# Nanobody variants against a DUF952 domain-containing protein: what each mutation does at the interface

Target, a DUF952 domain-containing protein from the Terrabacteria group: MKLTRTIFHITTRREWERALGQREYRAQSLEREGFIHCSTPSQILAVAEAFFSGHRGLVLLCIDPARLTSPLFYEGPEDYSYGYFPHVYGPVNLEAVSAVLPFDPGPDGRFHLPEGVPK
Starting binder, a 125-residue nanobody (VHH): QVQLVETGGGLVQTGGSLRLSCKASGRTSIISVMGWFRQAPGKERDFVAKIQSLRGITTYADSVKGRFTISRDNASNMVYLLMNNLKPEDTAVYYCAAYISKPLAIALNDDPDYWGQGTQVTVSS

Backbone model:
């Protein structure tokens, strides 16, 4: 049996605050692609560098997969060198979000895991 | 770095059928969704149908639901639009389109990232 490990989603503080008002988190990728993009601990910094360089006002959603109410699949094209990625096929229920941490680049322009990431 | 090429357009009578094909080439591994749009004379480009590469989830515009079928062959990077029971209102240039995978969810527009050249479909009365 695979132990559940925290998965991560990068979004903006503004989008997270909107989710609190709506009582669930939705990303635009649900409409575009049918799922919300997440990352494992080993994937998250590479994703941040590849897609979020130069962005500020970012937060890291730490998600407990065992508490998700939407389906979760680890998947992706066959040629990925980074392995399969967690995709959440529906909104993220707020009870599954175990932490919301600031995630702006540091002074060096690079991303680092913030303090307070759940186990 | 994705190219899309449509084929299969032409002239058809009302009630007829056509099948459009779209070949994707280049960096196709980044494509998460492919679909079709159409543009009638004097109108804006409208969504027709789309299909997700990973799980094959399809979405159709209401005006074509039950008449058009989208399908995909991931091995060949082909997407097809089977158009049945064609009507004069279906006359348009049909464009293949692709969406790439984008993990950032901030205020992106919903437009496709890549477009084909378009293929004319004309439905005669």
């Amino acid at each position: 049996m695979k132990l559940t490990r925290t998965i991560f989603h990068i979004t903006t503080r503004r989008e997270w605050e909107r989710a609190l008002g709506q009582r669930e988190y939705r990303a635009q990728s649900l409409e575009r692609e049918g799922f919300i993009h997440c990352s494992t601990p080993s994937q998250i910094l590479a994703v941040a560098e590849a897609f979020f360089s130069g962005h500020r006002g970012l937060v890291l959603l730490c998600i407990d997969p065992a508490r998700l109410t939407s389906p979760l699949f680890y998947e992706g094209p066959e040629d990925y060198s980074y392995g399969y990625f967690p995709h959440v096929y529906g909104p993220v229920n707020l009870e599954a979000v175990s932490a919301v941490l600031p995630f702006d680049p540091g002074p060096d322009g690079r991303f680092h895991l913030p303090e307070g990431v759940p186990k | 770095q994705v190219q899309l090429v449509e084929t299969g357009g032409g002239l058809v009578q009302t009630g007829g059928s056509l099948r459009l094909s779209c070949k994707a080439s280049g960096r196709t591994s980044i494509i998460s969704v492919m679909g079709w749009f159409r543009q009638a004379p004097g109108k804006e480009r409208d969504f027709v149908a789309k299909i997700q590469s990973l799980r094959g989830i399809t979405t159709y515009a209401d005006s074509v639901k039950g008449r058009f079928t989208i399908s995909r062959d991931n091995a060949s990077n082909m997407v097809y639009l089977l158009m049945n029971n064609l009507k004069p209102e279906d006359t348009a240039v049909y464009y293949c389109a692709a969406y790439i995978s984008k993990p950032l969810a901030i205020a992106l527009n919903d437009d496709p990232d890549y477009w084909g050249q378009g293929t004319q479909v004309t439905v005669s009365s």

Residues are numbered sequentially along each chain as shown. Every structure and every outcome below is computed, not measured in a lab, so whether any of these designs really binds is unknown.

The site combines three kinds of surface. The target's Arg32 sits between two acids, Glu31 and Glu33, on a helix. A second patch is made of Phe73, Glu75 and Tyr89, with Phe35 and Gly76 nearby. The third is largely hydrophobic: His37, Phe51 and Phe52, with Val47 and Phe85 close by.

In the starting design, CDR1 and CDR2 cover Glu33 and the Glu75 patch. CDR3 runs along Arg32 and reaches the phenylalanines. Each variant below is built on the best design so far, which at the outset is the starting nanobody.

## 1. R55N/I57T

Both mutations are in CDR2. The binder's Arg55 packs against the target's Phe73 and Tyr89 and forms a salt bridge with Glu75, while Ile57 packs on Tyr89. The variant replaces them with two smaller, uncharged polar residues.

The pair is predicted to be strongly deleterious, so the starting design remains the best design so far. The model gives no reliable placement for the variant, so there are no new contacts to read. A likely reason is the loss of the positive charge facing Glu75, though the two mutations can't be separated here.

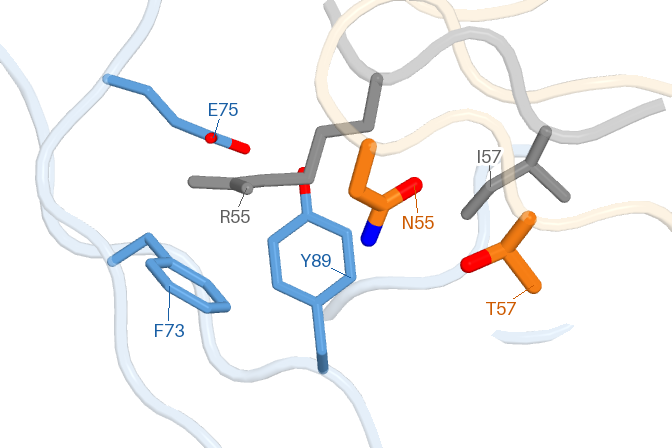
Close-up of R55N/I57T with the target's Phe73, Glu75 and Tyr89; the old side chains are gray, the new ones orange and the target's residues blue. In every panel, a dashed line is a polar contact in that particular model; the text goes by what most predictions agree on, which may be fewer bonds.

## 2. R55V

This variant changes Arg55 alone, from the same starting design. Valine keeps some hydrophobic surface for the target's Phe73 and Tyr89 but has no charge to offer Glu75.

It is expected to be a much weaker binder, and the best design so far doesn't change. Again the model finds no trustworthy pose. With only one mutation, the effect belongs to position 55, and the missing positive charge is the probable cause.

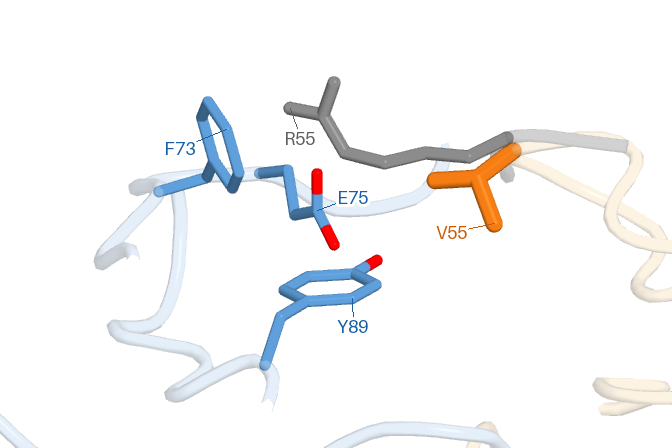
Close-up of R55V, laid onto the earlier design's pose, with the target's Phe73, Glu75 and Tyr89.

## 3. D110N

Asp110 is in CDR3, where it makes only marginal contact with the target's Gln28 and Arg32. Asparagine is nearly the same size but neutral.

The mutation is predicted to be beneficial, and D110N becomes the best design so far. Asn110 now hydrogen-bonds to the target's Gln28 and Glu31, and the neighboring Asp111 gains a backbone hydrogen bond to Arg32. Removing a negative charge close to the acidic Glu31 probably helps.

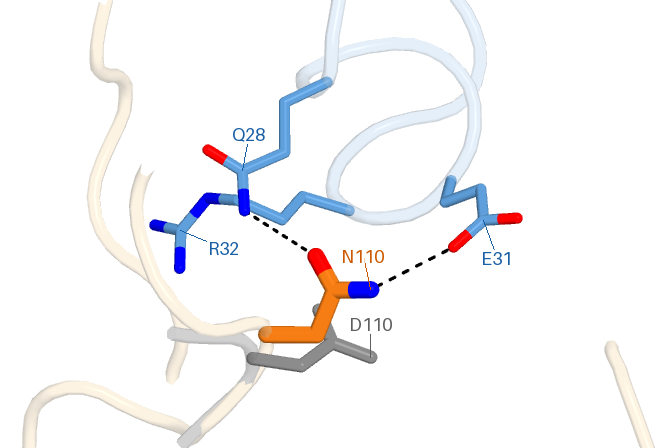
Close-up of D110N with the target's Gln28, Glu31 and Arg32.

## 4. D113E

Asp113, also in CDR3, forms a salt bridge with the target's Arg32. Glutamate carries the same charge on a side chain one carbon longer.

This one is predicted to be neutral, so D110N is still the best design so far. Glu113 keeps the salt bridge with Arg32. It seems that the negative charge matters here more than the exact length.

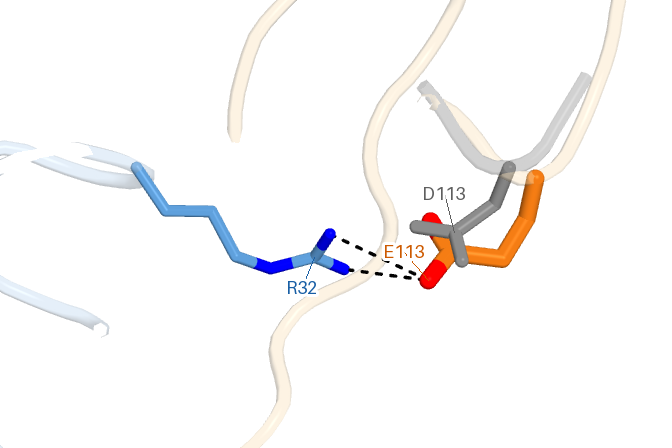
Close-up of D113E with the target's Arg32.

## 5. P103S/N109G

Pro103 packs on the target's His37 and Phe51, at the hydrophobic patch. Asn109, further along CDR3, has only slight contact with Gln28 and Arg32.

Together the mutations are predicted to be deleterious, and D110N stays in place as the best design so far. Ser103 still touches Phe51 but no longer His37, while Gly109 gains a backbone hydrogen bond to Gln28. The small, polar serine probably covers this patch less well, although the pair doesn't isolate it.

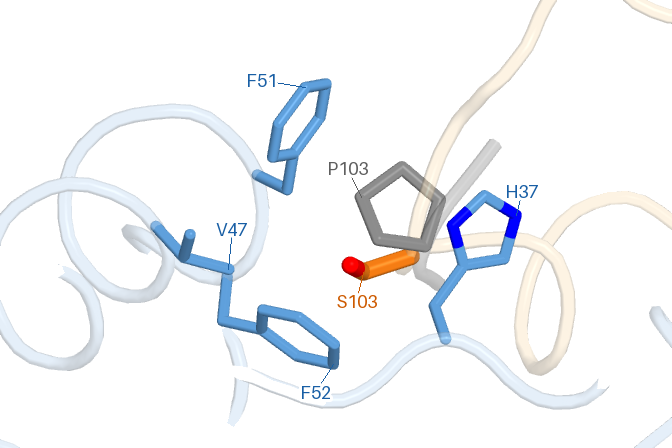
Close-up of P103S with the target's His37, Val47, Phe51 and Phe52.

## 6. S29G/K102R/P103R/N109G

Four mutations go onto D110N. In CDR1, Ser29 hydrogen-bonds to the target's Asp79. In CDR3, Lys102 lies near the like-charged Arg32 and makes backbone hydrogen bonds to Glu33 and His37. Pro103 and Asn109 have the contacts described in the previous variant.

The combination is expected to be a stronger binder and becomes the best design so far. Arg103 packs across His37, Val47, Phe51, Phe52 and Phe85 and forms a salt bridge with Glu78. Gly109 makes a backbone hydrogen bond to Arg32, while Gly29 loses the bond to Asp79 and Asn110 loses its bond to Gln28. Arg103's long, charged side chain is the most visible gain, but the contacts can't assign the credit among four mutations.

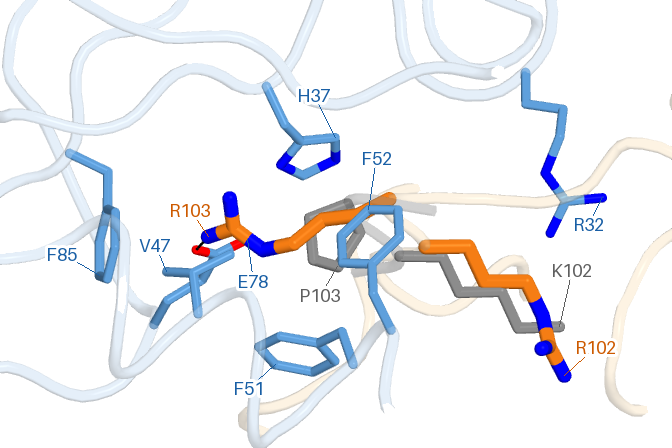
Close-up of P103R and K102R with the target's Arg32, His37, Val47, Phe51, Phe52, Glu78 and Phe85.

## 7. L54N/Y99E

Leu54 in CDR2 packs on the target's Phe35, Glu75, Gly76 and Pro77. Tyr99 in CDR3 packs on Arg32. The variant makes the first polar and the second acidic.

The prediction is strongly deleterious, so the four-mutation design is kept as the best design so far. No dependable pose comes out. Losing leucine's hydrophobic surface may be part of it; a negative charge near Arg32 looks favorable on paper, yet it doesn't rescue the pair.

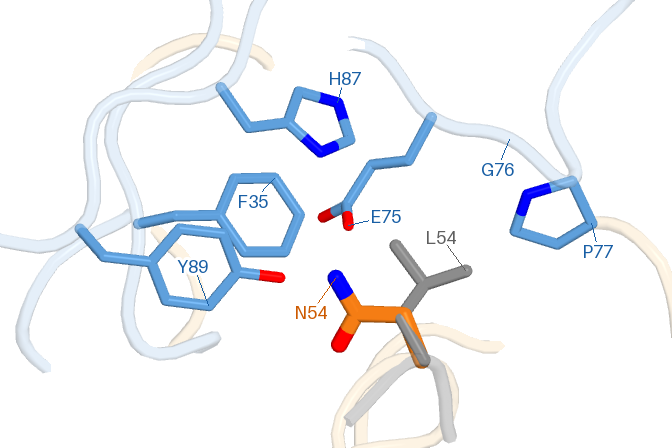
Close-up of L54N, laid onto the earlier design's pose, with the target's Phe35, Glu75, Gly76, Pro77, His87 and Tyr89.

## 8. Q52N

Gln52 in CDR2 uses its side chain to hydrogen-bond to the backbone of the target's Glu33. Asparagine has the same amide group on a shorter side chain.

Q52N is expected to be a weaker binder, and the best design so far stands. The bond to Glu33's backbone survives, and Ile100 and Asn110 gain hydrogen bonds to Arg32 and Glu31. However, Arg103 loses its salt bridge with Glu78. The shorter side chain may fit less well, but the contacts only partly explain the result.

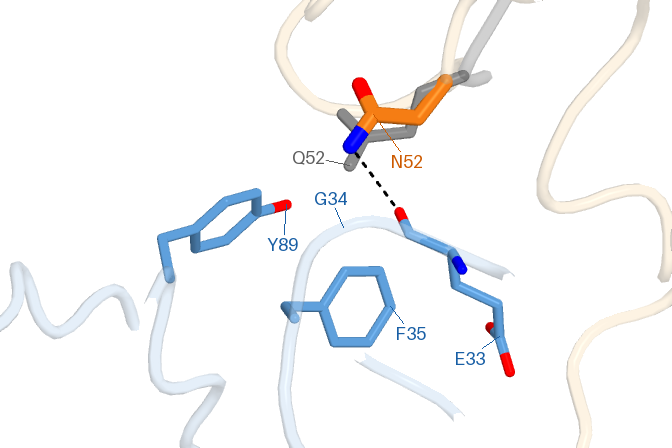
Close-up of Q52N with the target's Glu33, Gly34, Phe35 and Tyr89.

## 9. I100R/R102H/L104P/N110L

All four mutations are in CDR3. Ile100 and Asn110 touch the target only lightly, around Glu31, Arg32 and Glu33. Arg102 sits near the like-charged Arg32 with a backbone hydrogen bond to Glu33, and Leu104 packs on Phe52 and His55.

Taken together, they are predicted to be strongly deleterious, and the best design so far is unchanged. Pro104 has only faint contact with Phe52, though Leu110 packs on Gln28 and His102 makes backbone hydrogen bonds to Glu33 and His37. The smaller hydrophobic surface at 104 is one plausible cause, but four mutations together leave it unproven.

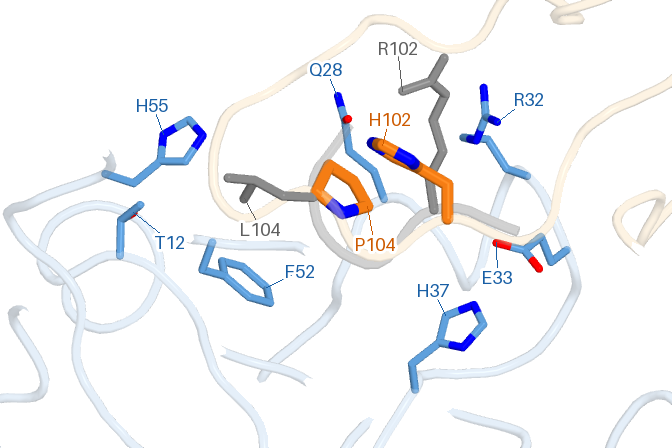
Close-up of R102H and L104P with the target's Thr12, Gln28, Arg32, Glu33, His37, Phe52 and His55.

## 10. S101H/A107G

Ser101 in CDR3 hydrogen-bonds to the target's Glu78. Ala107, in the same loop, has no steady contact with the target.

The variant is predicted to be beneficial and becomes the best design so far. His101 hydrogen-bonds to Glu33 and to Glu78's backbone, and packs on His37 and Glu78. Elsewhere, Arg27 now packs on Tyr80, and Ile106 on Glu15. Histidine's larger, polar aromatic ring likely lets it reach more of the site than serine does, though A107G could also contribute.

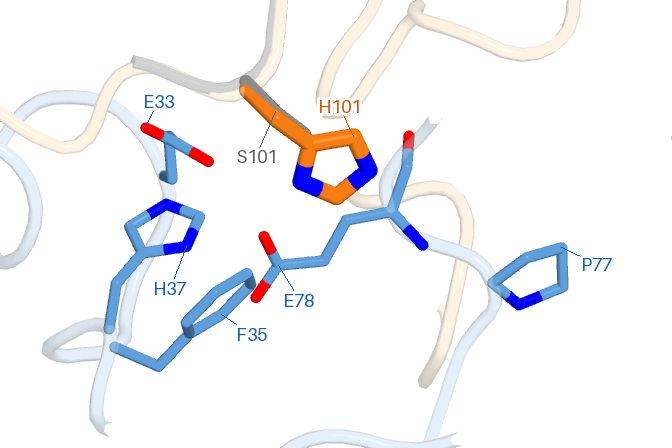
Close-up of S101H with the target's Glu33, Phe35, His37, Pro77 and Glu78.

## 11. Y99D/L104Y

Tyr99 still packs on the target's Arg32, and Leu104 on Phe52 and His55. Here the first becomes a short acid and the second a bulky aromatic residue.

A much weaker binder is expected, so the S101H/A107G design remains the best design so far. The model doesn't settle on a credible pose. Aspartate gives up tyrosine's large aromatic surface, and tyrosine may be too big at 104; nothing here says which matters more.

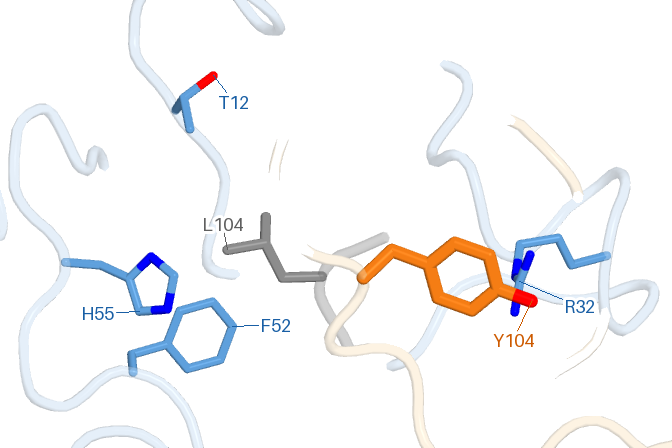
Close-up of L104Y, laid onto the earlier design's pose, with the target's Thr12, Arg32, Phe52 and His55.

## 12. Y99T/H101D

This variant also changes Tyr99, which packs on Arg32, this time to threonine. It also replaces His101, which contacts the target's Glu33, His37 and Glu78, with aspartate.

It is predicted to be strongly deleterious, leaving the best design so far as it was. Thr99 still packs on Arg32, and Asp101 hydrogen-bonds to His37 but lies near Glu33, a like charge. Arg103 also loses its salt bridge with Glu78. Repulsion between Asp101 and Glu33 is a reasonable suspect, although Y99T may share the blame.

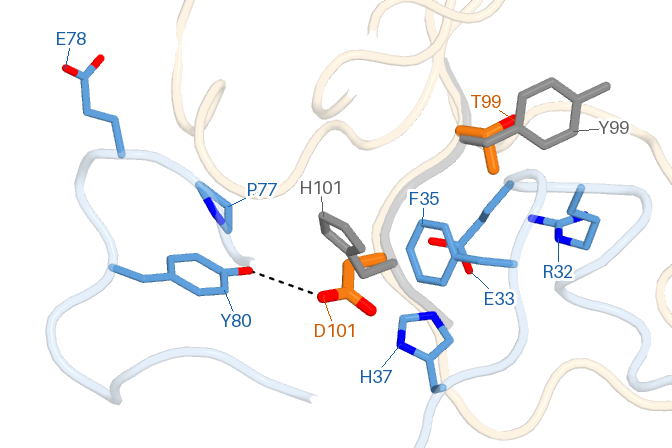
Close-up of H101D and Y99T with the target's Arg32, Glu33, Phe35, His37, Pro77, Glu78 and Tyr80.

## 13. S32Y

Ser32 in CDR1 packs on the target's Glu33 and hydrogen-bonds to it. Tyrosine keeps a hydroxyl group but adds a large ring.

The mutation is expected to give a much weaker binder, and the best design so far holds. Tyr32 packs on Phe35 and Pro77 instead, and both contacts with Glu33 are gone. Lys50 also loses its hydrogen bond to Arg32's backbone. New contacts to Tyr82 and Tyr89 from other binder residues don't compensate; the ring is probably too large for this spot.

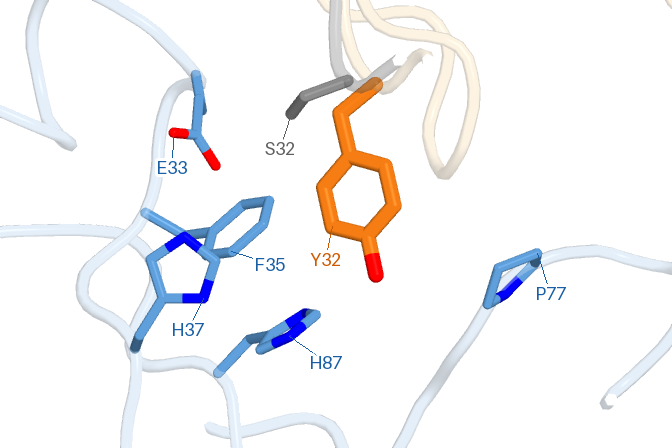
Close-up of S32Y with the target's Glu33, Phe35, His37, Pro77 and His87.

## 14. K50Y/A105T

Lys50 in CDR2 hydrogen-bonds through its side chain to the backbone of the target's Glu31 and Arg32. Ala105 in CDR3 packs on Arg32.

These mutations are predicted to be strongly deleterious together, so the best design so far carries on unchanged. No reliable pose is available. Tyrosine lacks lysine's positive charge, which should suit a stretch flanked by Glu31 and Glu33, but A105T is not ruled out as a contributor.

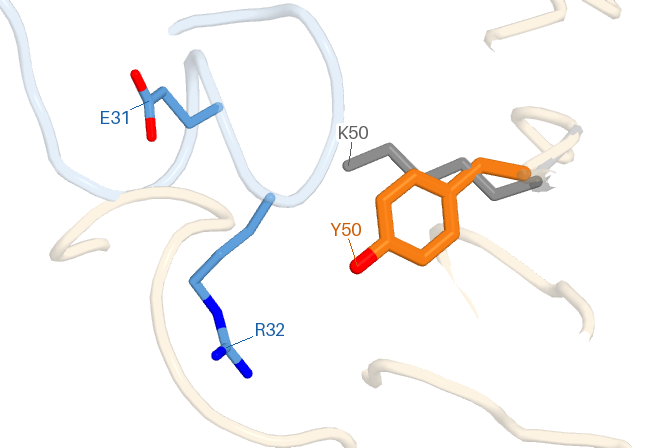
Close-up of K50Y, laid onto the earlier design's pose, with the target's Glu31 and Arg32.

## 15. R103N/I106N

Arg103 packs on the target's His37, Val47, Phe51, Phe52 and Phe85, hydrogen-bonds to Ser39 and forms a salt bridge with Glu78. Ile106 packs on Thr12 and Glu15. Both become asparagine.

The variant is predicted to be deleterious, and the best design so far is retained. Asn103 keeps His37, Val47 and Phe51 but loses the rest, and Asn106 makes only glancing contact with Gln28 and His55. Asparagine is shorter than arginine and has no charge for Glu78, which probably accounts for part of the loss.

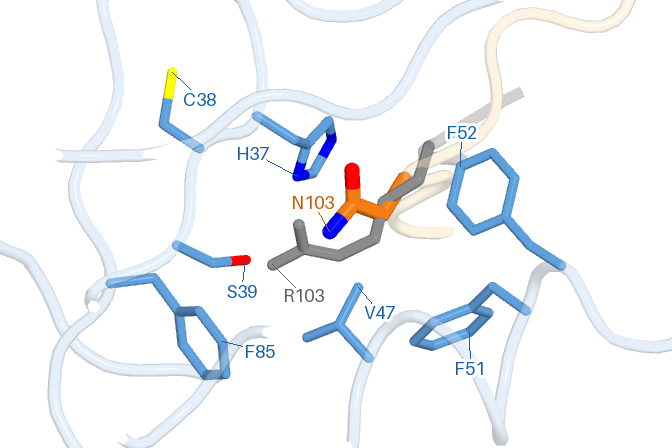
Close-up of R103N with the target's His37, Cys38, Ser39, Val47, Phe51, Phe52 and Phe85.

## 16. V33L

Val33 in CDR1 packs on the target's Glu33. Leucine is also hydrophobic, but one carbon larger.

V33L is expected to be a weaker binder, so it isn't carried forward. Leu33 still packs on Glu33, and Arg27 gains a salt bridge with Asp79. Against that, Lys50 loses its hydrogen bond to Glu31's backbone and His101 its bond to Glu78's backbone. The extra bulk may disturb these neighbors, but that is only an inference.

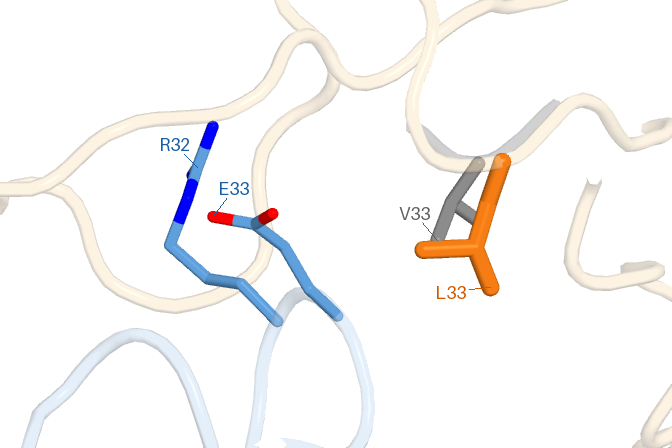
Close-up of V33L with the target's Arg32 and Glu33.

## The final design

The overall best is the S101H/A107G variant, which also carries D110N and S29G/K102R/P103R/N109G. It is predicted to be a much stronger binder than the starting nanobody, with a confidently modelled interface.

Final binder: QVQLVETGGGLVQTGGSLRLSCKASGRTGIISVMGWFRQAPGKERDFVAKIQSLRGITTYADSVKGRFTISRDNASNMVYLLMNNLKPEDTAVYYCAAYIHRRLAIGLGNDPDYWGQGTQVTVSS

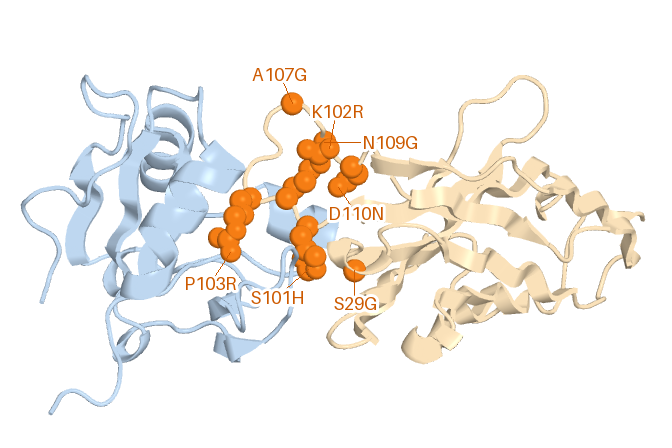
The whole final complex, with the target in pale blue, the binder in pale orange and the side chains that differ from the start as orange spheres.

## What this target wants from a binder

The clearest requirement is at position 55. The predictions favor arginine there, facing the target's Glu75 between Phe73 and Tyr89, since valine alone is enough to spoil the design. Nearby, Leu54 and Ile57 supply hydrophobic contact, but their polar replacements were only tried alongside other mutations.

Around the target's Glu33, the predictions favor small, close-fitting residues in CDR1: serine at 32 and valine at 33. Larger side chains at either position are predicted to weaken binding. Glutamine at 52 is preferred to asparagine, and lysine at 50 looks useful, though it was tested only together with A105T.

The target's Arg32 favors an acid at 113, where aspartate and glutamate do equally well. That doesn't make acids welcome throughout CDR3: asparagine beats aspartate at 110, and aspartate at 101 sits close to Glu33 in a variant that does badly. Tyrosine at 99 is the safer choice, since glutamate, aspartate and threonine all appear in much weaker variants, each with a second mutation.

For the patch around Phe51 and Phe52, a long, positively charged arginine at 103 looks best, as it can also pair with Glu78. Proline was replaced by arginine in a successful combination, while serine and asparagine appear in weaker ones. Leucine at 104 and histidine at 101 complete this side of the interface, again with some doubt because neither was tested alone.

In short, the predictions favor positive charge facing Glu75 and Glu78, negative charge at 113 for Arg32, and compact residues beside Glu33. They advise against extra bulk in CDR1, and against trading away the arginine at 55.